Changing an antibody Fv against a Nocardia DUF6374 family protein

A phenylalanine was the most distinctive residue of this site on a DUF6374 family protein from Nocardia. It lay on a largely helical surface, among small alanines, polar side chains and several charges. Nothing was measured at the bench: all structures and effects came from computational prediction.

Target sequence: MPETTPSGFAERQIAAVRRQLLDAAAFGKVISPDQLEHMAANLSAALEDPRFAAPRGDSGKRQE

Starting Fv: VH: EVQLVESGGGLVQPGGSLRLSCAASGFTFRVFHMHWVRQAPGKGLEWVASIRLSRGSTSYADSVKGRFTISADTSKNTAYLQMNSLRAEDTAVYYCARQDYVYTDDSDDPYTYALLYWGQGTLVTVSS VL: DIQMTQSPSSLSASVGDRVTITCRASQSINNRLAWYQQKPGKAPKLLIYSASYLQSGVPSRFSGSRSGTDFTLTISSLQPEDFATYYCQQNYSSPWTFGQGTKVEIK

Folding the sequences together gives this model.
């Protein structure tokens, strides 16, 4: 159950990667290649959220 | 934008072979798993095969073991399904799909897998 | 192999109805179950992952729940765009397996 706010898909992936990095730093853990792969995949999936898309060519078109 | 585009489907006689391709774009291909899922006309979904792209490890449904081979070329962002010794029951639309490793908020079960993106499918017809 | 038994195989419902589809796993799969929606001529679309989590962009009228090895997809108020076939899928162990599908038709 979320503790502070409901999180969407992208936010959950980012938070999970952040938590894993913070835990590794706090407890001196080595992050394995498999964990790095999962983290990279999580961030890649999160970046696919439309909120992170570059602006598309609607700006400045036929608007007058 | 994430895209998966299947190709290579067509008509083939029983005992024949085909190679399907799944061209991927818009994401870091090599950190995901890729799957093939098929659907015979008017029927349900059947999982066929998967590959972990970073290591090349594979898994197959019993119905296709020894006849089908899933592979990938990460330099081309493309997965393949080599289908040999084809049978009438292999007639289906073949989809490729990306497996994501997905976190949840559940502390007892904090992650799962899901087939998040699917291609449009390519039809394979095995008929005399 | 883990068998996924989905029921009903089809149902007829009206716009606004509450629709419930069930899926039973032949063994424990924890929460490793996904629900997919498929419209004719289209690829499946992920609705729910981990038994109860809505994928981005999925309307809140969809919900999923688990009781032991029984899983439920519920549509609280059926809309015209919800007439489709629904599949559950376990991703607990290879080979991954789908339920047989439930076709939801307009009454």
């Amino acid at each position: 159950m979320p503790e502070t706010t409901p999180s969407g898909f992208a936010e959950r992936q980012i938070a999970a990667v952040r938590r894993q990095l913070l835990d590794a730093a706090a407890f001196g853990k080595v992050i394995s290649p498999d964990q790095l792969e999962h983290m990279a995949a999580n961030l890649s999936a999160a970046l696919e959220d439309p909120r992170f898309a570059a602006p598309r060519g609607d700006s400045g078109k036929r608007q007058e | 934008e994430v895209q998966l585009v299947e190709s290579g489907g067509g008509l083939v006689q029983p005992g024949g072979s085909l190679r399907l391709s799944c061209a991927a774009s818009g994401f870091t291909f090599r950190v995901f798993h890729m799957h093939w899922v098929r659907q015979a006309p008017g029927k349900g979904l059947e999982w066929v095969a998967s590959i972990r792209l970073s290591r090349g490890s594979t898994s197959y449904a019993d119905s296709v073991k020894g006849r089908f081979t899933i592979s990938a070329d990460t330099s081309k962002n493309t997965a393949y399904l080599q289908m040999n010794s084809l049978r009438a029951e292999d007639t289906a639309v073949y989809y490729c799909a990306r497996q994501d490793y997905v976190y949840t908020d559940d502390s007892d079960d904090p992650y799962t897998y899901a087939l998040l993106y699917w291609g449009q499918g390519t039809l394979v017809t095995v008929s005399s | 192999d883990i068998q996924m038994t989905q029921s009903p195989s089809s149902l007829s419902a009206s716009v606004g109805d509450r629709v419930t589809i069930t899926c039973r796993a032949s063994q424990s799969i924890n929460n490793r179950l996904a629900w997919y929606q498929q419209k004719p001529g289209k690829a499946p679309k992920l609705l729910i992952y981990s038994a109860s989590y809505l994928q981005s962009g999925v309307p809140s009228r969809f919900s999923g729940s688990r009781s032991g090895t029984d899983f439920t997809l519920t549509i609280s108020s059926l809309q015209p765009e919800d007439f489709a076939t629904y599949y559950c899928q376990q991703n607990y162990s290879s080979p991954w397996t789908f339920g047989q599908g439930t076709k939801v038709e307009i009454k």

Residues were numbered sequentially along each chain. Each variant was built on and compared with the template, the best design up to that point.

Variant 1 was heavy-chain Val102Trp, in CDR-H3, where the valine lay against target Phe9. For predicted binding, the change was inconsequential. The tryptophan only grazed target Phe9, Gln13 and Asn42, so its extra bulk apparently bought no useful packing. Heavy-chain Asp105 lost its salt bridge to target Arg12 at no evident net cost. The template was kept.

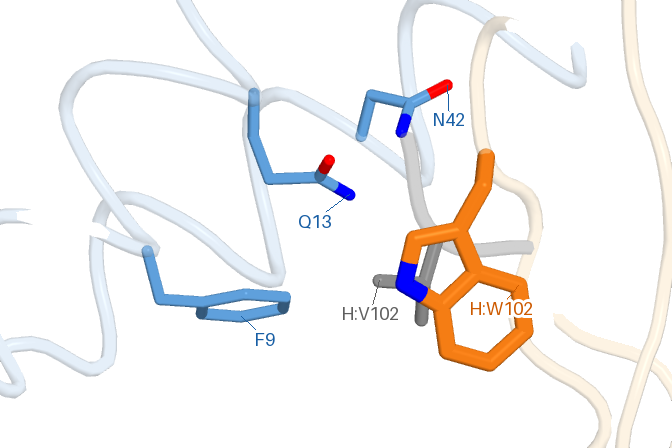
Heavy-chain Val102Trp near target Phe9, Gln13 and Asn42, with the old side chain gray, the new one orange and target residues blue. Each close-up shows one of several predicted models, with close polar atoms joined by dashes; the text counts only contacts that most of the models share.

Variant 2 joined heavy-chain Phe32Asn with light-chain Tyr49Asp. Phe32, in CDR-H1, covered target Ala41 and Ser44, while framework Tyr49 packed against target Phe9 and hydrogen-bonded to Arg12. Bearing these changes, the Fv was predicted to bind less strongly, and the template stayed. No reliable pose emerged. Small polar groups probably could not replace the broad faces of the rings, though either change might have been responsible.

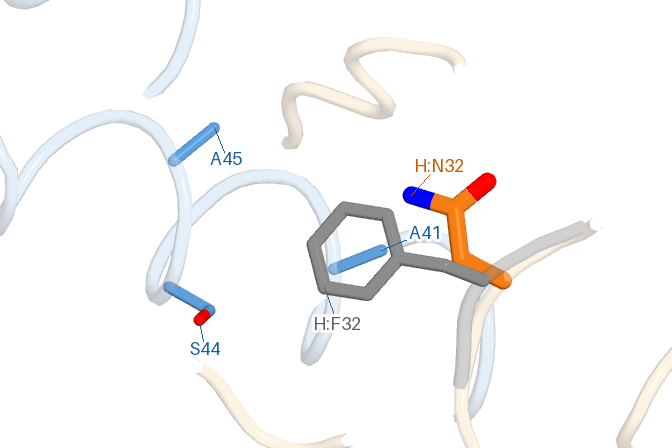
Heavy-chain Phe32Asn, overlaid on the template's pose, near target Ala41, Ser44 and Ala45.

Variant 3 was heavy-chain Arg98Gln/Tyr101Leu, both in CDR-H3. Arg98 formed a salt bridge with target Glu48; Tyr101 rested on target His38 and hydrogen-bonded through its backbone to Asn42. What the pair did was reduce predicted binding, so it was dropped. The Fv could not be placed with confidence. Removing the charge opposite Glu48 was a plausible cause, but inseparable from the leucine's effect.

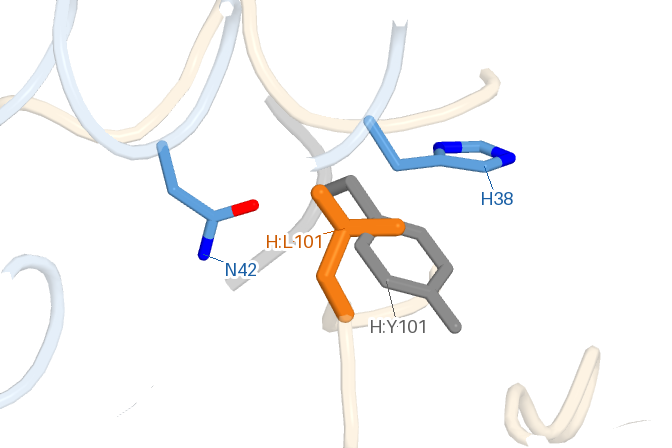
Heavy-chain Tyr101Leu beside target His38 and Asn42.

Variant 4 was heavy-chain Val102Asn/Tyr117Lys. The valine contacted target Phe9, and the CDR-H3 tyrosine just reached target Glu48. In the model, the pair made little difference to binding. Lys117 formed a salt bridge with Glu48, while Asn102 held no lasting contact. Elsewhere, heavy-chain Thr28, Tyr101 and Tyr111 gained contacts, but the bonds from heavy-chain Tyr103 to target Gln13 and heavy-chain Asp105 to target Arg12 disappeared. Gains and losses may have cancelled. The template was unchanged.

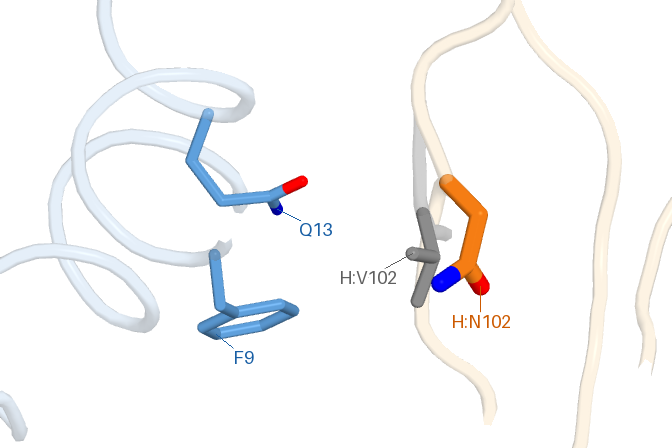
Heavy-chain Val102Asn near target Phe9 and Gln13.

Variant 5, heavy-chain Phe32Ile/Tyr101Gln, replaced the ring over target Ala41 and Ser44 and the ring on target His38. The Fv was expected to bind less strongly with these changes, and neither was kept. Its pose was uncertain. Isoleucine preserved the hydrophobicity of position 32 but not its flat shape, which may have mattered, although Gln101 could equally have been the cause.

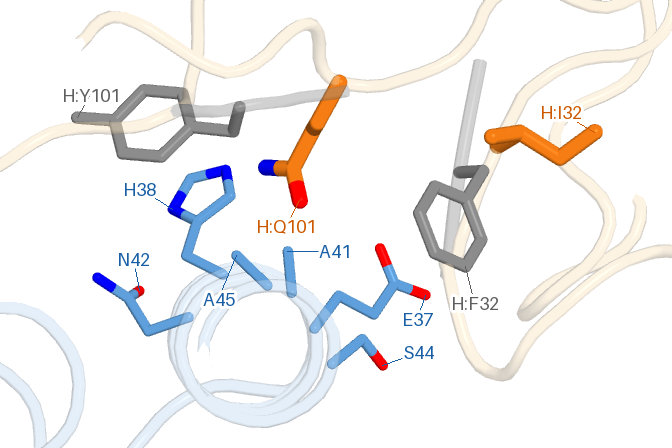
Heavy-chain Phe32Ile/Tyr101Gln with target Glu37, His38, Ala41, Asn42, Ser44 and Ala45.

Variant 6, heavy-chain Val31Leu/Phe32Trp, enlarged two CDR-H1 neighbours. Val31 sat on target Ala40 and Ala41, and Phe32 on Ala41 and Ser44. Together they lowered predicted binding, and the template stood. Again there was no dependable pose. The larger side chains may have been too much for a close fit against the helix.

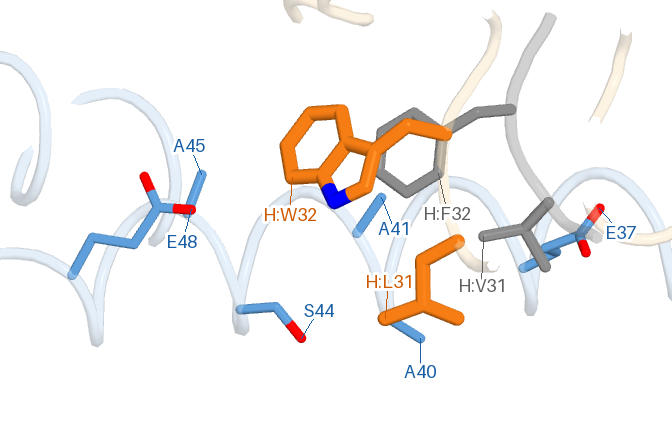
Heavy-chain Val31Leu/Phe32Trp with target Glu37, Ala40, Ala41, Ser44, Ala45 and Glu48.

Variant 7 paired heavy-chain Val31Leu, over target Ala40 and Ala41, with light-chain Leu54Val, at a CDR-L2 position with no stable target contact. For predicted binding, the combination was beneficial, and it became the template. Leu31 covered the same two alanines, and Val54 remained off the target. A longer aliphatic side chain might have fitted the alanine methyl groups better, but neither change was isolated. Since leucine was acceptable here, Trp32 became the likelier problem in variant 6.

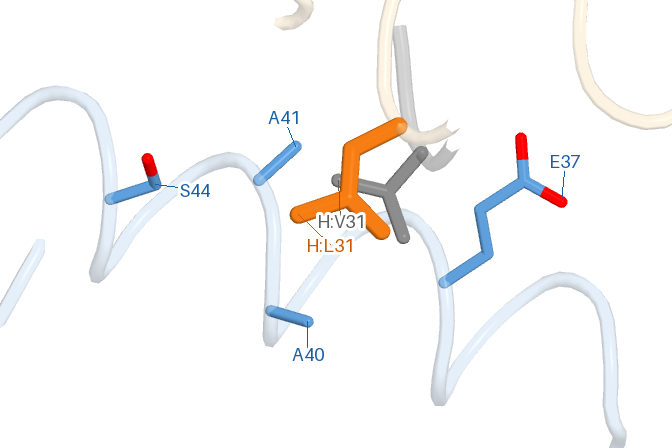
Heavy-chain Val31Leu with target Glu37, Ala40, Ala41 and Ser44.

Variant 8 was heavy-chain Tyr103Pro, in CDR-H3. In the template, this tyrosine packed against target Ala16 and hydrogen-bonded to Arg19 and, through its backbone, Gln13. Bearing the proline, the Fv bound with about the same computed strength, and the template was retained. The pose shifted, with Pro103 lying against target Arg12 and Ala16. Heavy-chain Tyr101 switched its backbone bond from target Asn42 to Gln13, heavy-chain Tyr111 reached target Gln20, and heavy-chain Asp105 released target Arg12. The loop seemed to compensate by rearranging.

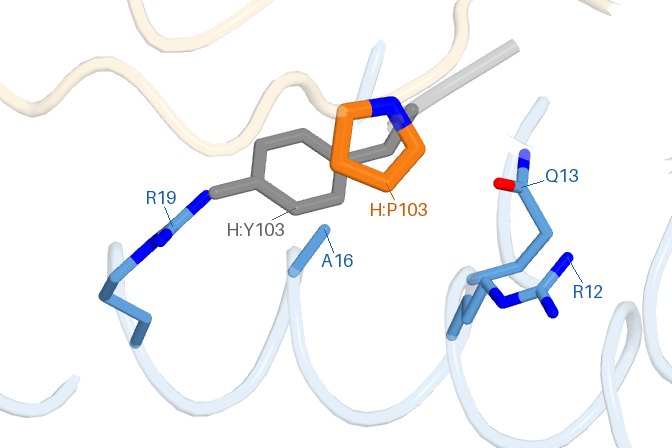
Heavy-chain Tyr103Pro with target Arg12, Gln13, Ala16 and Arg19.

Variant 9 was heavy-chain Tyr101Pro/Tyr103Pro/Ser107Asp/Leu116Gln, all in CDR-H3. The tyrosines engaged target His38 and Asn42, and Gln13, Ala16 and Arg19, respectively; Ser107 had no regular partner, and Leu116 brushed target Phe9. The set boosted predicted binding and became the template. Pro101 packed against target His38, Ala41 and Asn42, with backbone bonds to Gln13 and Asn42. Pro103 met target Arg12 and Gln13, Asp107 formed a salt bridge with target Arg19, and Gln116 still brushed Phe9. Heavy-chain Tyr111 gained packing on target Gln35 and His38.

Prolines restrict the backbone and may have held the loop in a suitable shape, though Pro103 alone had been neutral and no single change could be credited. The gain came despite heavy-chain Asp100 nearing the like-charged target Glu48, and despite lost bonds from heavy-chain Asp105 to target Arg12 and heavy-chain Tyr117 to Glu48.

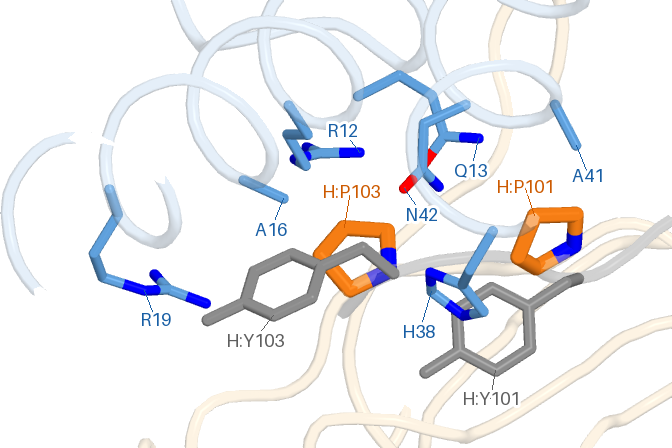
Heavy-chain Tyr101Pro/Tyr103Pro with target Arg12, Gln13, Ala16, Arg19, His38, Ala41 and Asn42.

Variant 10 combined heavy-chain Pro103Tyr with light-chain Ser56Thr. The proline contacted target Arg12 and Gln13, and the CDR-L2 serine hydrogen-bonded to the backbone of target Phe9. The pair was harmful to modelled binding and was discarded. Tyr103 bonded to target Gln13 and Gln20 and packed on Ala16, Gln20 and Asn42, but Thr56 only skimmed Phe9. Heavy-chain Pro101 lost its bond to target Gln13, and heavy-chain Tyr111 left target Gln35. The tyrosine's contacts perhaps failed to offset a looser loop or the missing serine bond.

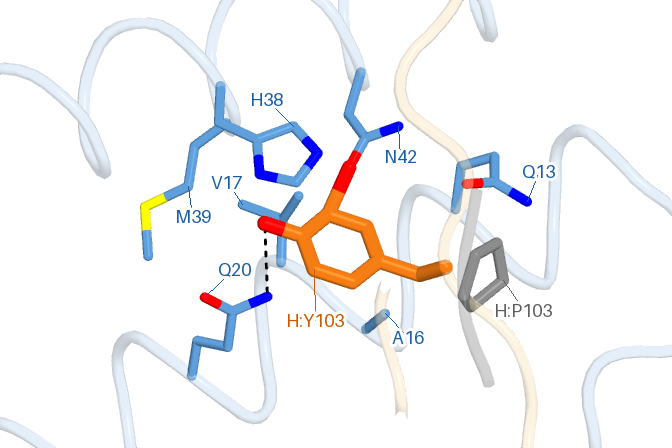
Heavy-chain Pro103Tyr with target Gln13, Ala16, Val17, Gln20, His38, Met39 and Asn42.

Variant 11 was light-chain Pro95Leu, at a CDR-L3 position that made no sustained contact with the target. With this change, the Fv was predicted to bind more strongly, and it became the template. The leucine also stayed clear of the target, so contacts did not explain the result.

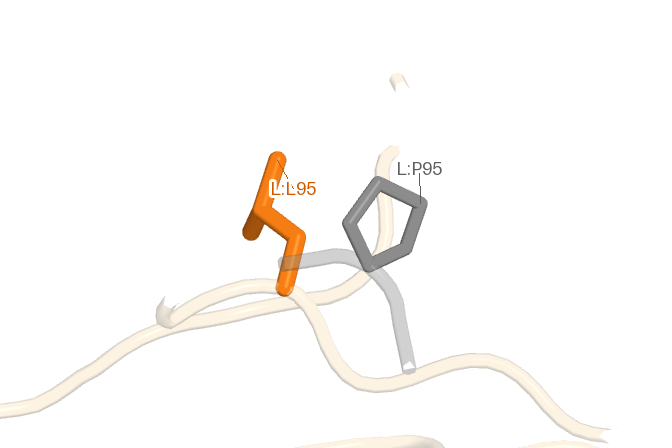
Light-chain Pro95Leu, with no target residue close enough to be drawn.

Variant 12 joined heavy-chain Pro110Asn with light-chain Ser56Gln. The CDR-H3 proline had no steady partner, and the serine now only lightly touched target Gly8 and Phe9. Their effect was to reduce predicted binding, and the template stayed. Yet Gln56 bonded to the Phe9 backbone, Asn110 grazed target Gln35, and heavy-chain Tyr113 gained a bond to target His38. These contacts did not account for the decline; added loop flexibility without the proline was one possibility.

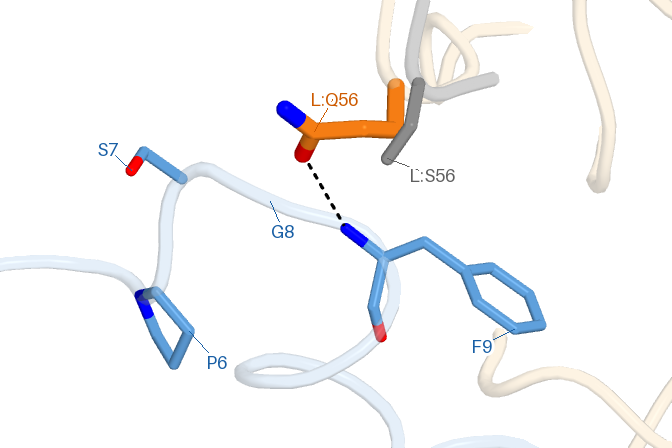
Light-chain Ser56Gln beside target Pro6, Ser7, Gly8 and Phe9.

Variant 13 combined heavy-chain Pro103Gln with light-chain Val54Gln. In this template, Pro103 packed against target Phe9, Arg12 and Gln13, and the Val54 backbone bonded to Arg12. For predicted binding, the pair was very harmful, and it was set aside. Gln103 bonded to target Gln13 and Asn42 and packed on Ala16, but left Phe9 and Arg12. Gln54 scarcely reached Arg12, and heavy-chain Pro101 lost its bond to Gln13. Weaker contact around Phe9 and Arg12, or a less constrained loop, may have outweighed the new polar bonds.

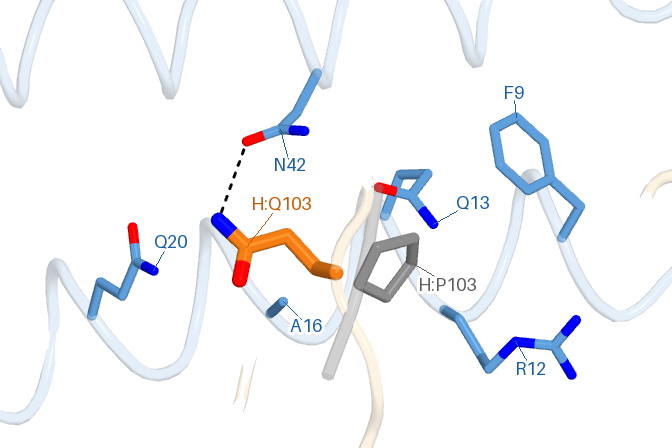
Heavy-chain Pro103Gln with target Phe9, Arg12, Gln13, Ala16, Gln20 and Asn42.

Variant 14 was heavy-chain Leu53Thr/Ala114Ile, in CDR-H2 and CDR-H3, where neither old residue consistently touched the target. So changed, the Fv was expected to bind more strongly and became the template. Ile114 packed against target Phe9, while Thr53 made no stable contact. Heavy-chain Tyr113 bonded to target His38, heavy-chain Pro103 traded target Arg12 for Asn42, and heavy-chain Pro101 gave up its bond to target Gln13. Extra hydrophobic cover for Phe9 was the simplest explanation, although the isoleucine was not tested alone.

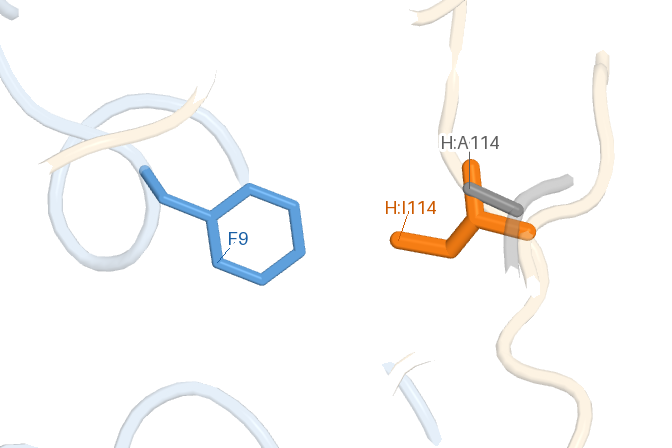
Heavy-chain Ala114Ile beside target Phe9.

Variant 15 paired heavy-chain Val102Ala with light-chain Tyr49Phe. Both old residues packed against target Phe9, and the tyrosine also hydrogen-bonded to target Arg12. The pair sharply reduced predicted binding and was not kept. Ala102 merely brushed target Gln13 and Phe49 brushed Arg12; neither held Phe9. Heavy-chain Pro101 and Pro103 shifted contacts from target Asn42 to Gln13, and heavy-chain Tyr117 lost its bond to target Glu48. Since position 102 had tolerated other residues, suspicion fell on the missing tyrosine hydroxyl or on losing both Phe9 contacts together, though those earlier variants had a different template.

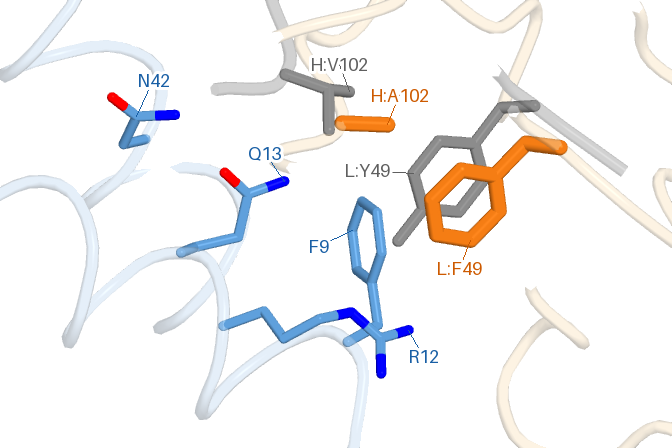
Heavy-chain Val102Ala and light-chain Tyr49Phe with target Phe9, Arg12, Gln13 and Asn42.

The best design was variant 14, carrying heavy-chain Val31Leu/Leu53Thr/Tyr101Pro/Tyr103Pro/Ser107Asp/Ala114Ile/Leu116Gln and light-chain Leu54Val/Pro95Leu. Its predicted binding was far better than that of the starting Fv, with moderate confidence in the modelled interface.

Best Fv: VH: EVQLVESGGGLVQPGGSLRLSCAASGFTFRLFHMHWVRQAPGKGLEWVASIRTSRGSTSYADSVKGRFTISADTSKNTAYLQMNSLRAEDTAVYYCARQDPVPTDDDDDPYTYILQYWGQGTLVTVSS VL: DIQMTQSPSSLSASVGDRVTITCRASQSINNRLAWYQQKPGKAPKLLIYSASYVQSGVPSRFSGSRSGTDFTLTISSLQPEDFATYYCQQNYSSLWTFGQGTKVEIK

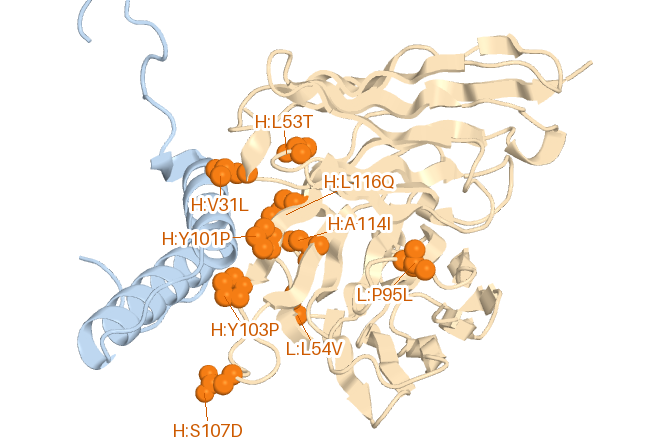
The whole final complex, with the target pale blue, the Fv pale orange and side chains differing from the start as orange spheres.

Overall, the predictions favored enclosing target Phe9 with heavy-chain Val102, Ile114 and Gln116 and light-chain Tyr49 and Gln55, with hydroxyls on light-chain Tyr49 and Ser56 bonding to target Arg12 and the Phe9 backbone. The small target residues Ala40, Ala41 and Ser44 suited hydrophobic heavy-chain Leu31 and Phe32. Compact heavy-chain prolines 101 and 103 fitted against target Ala16, His38, Ala41 and Asn42, with heavy-chain Tyr111 and Tyr113 adding rings at His38. Positive charge faced the acidic residues: heavy-chain Arg52 and Arg55, never varied, at target Asp34 and Glu37, and heavy-chain Arg98 at target Glu48. The salt bridge from heavy-chain Asp105 to target Arg12 appeared dispensable.

On the evidence of paired changes, the predictions disfavored replacing heavy-chain Phe32 or Arg98, light-chain Tyr49 or Ser56, or heavy-chain prolines 103 and 110 once the loop was remodelled. They also warned against choosing changes for new hydrogen bonds alone, since several variants that gained them were predicted to bind less well.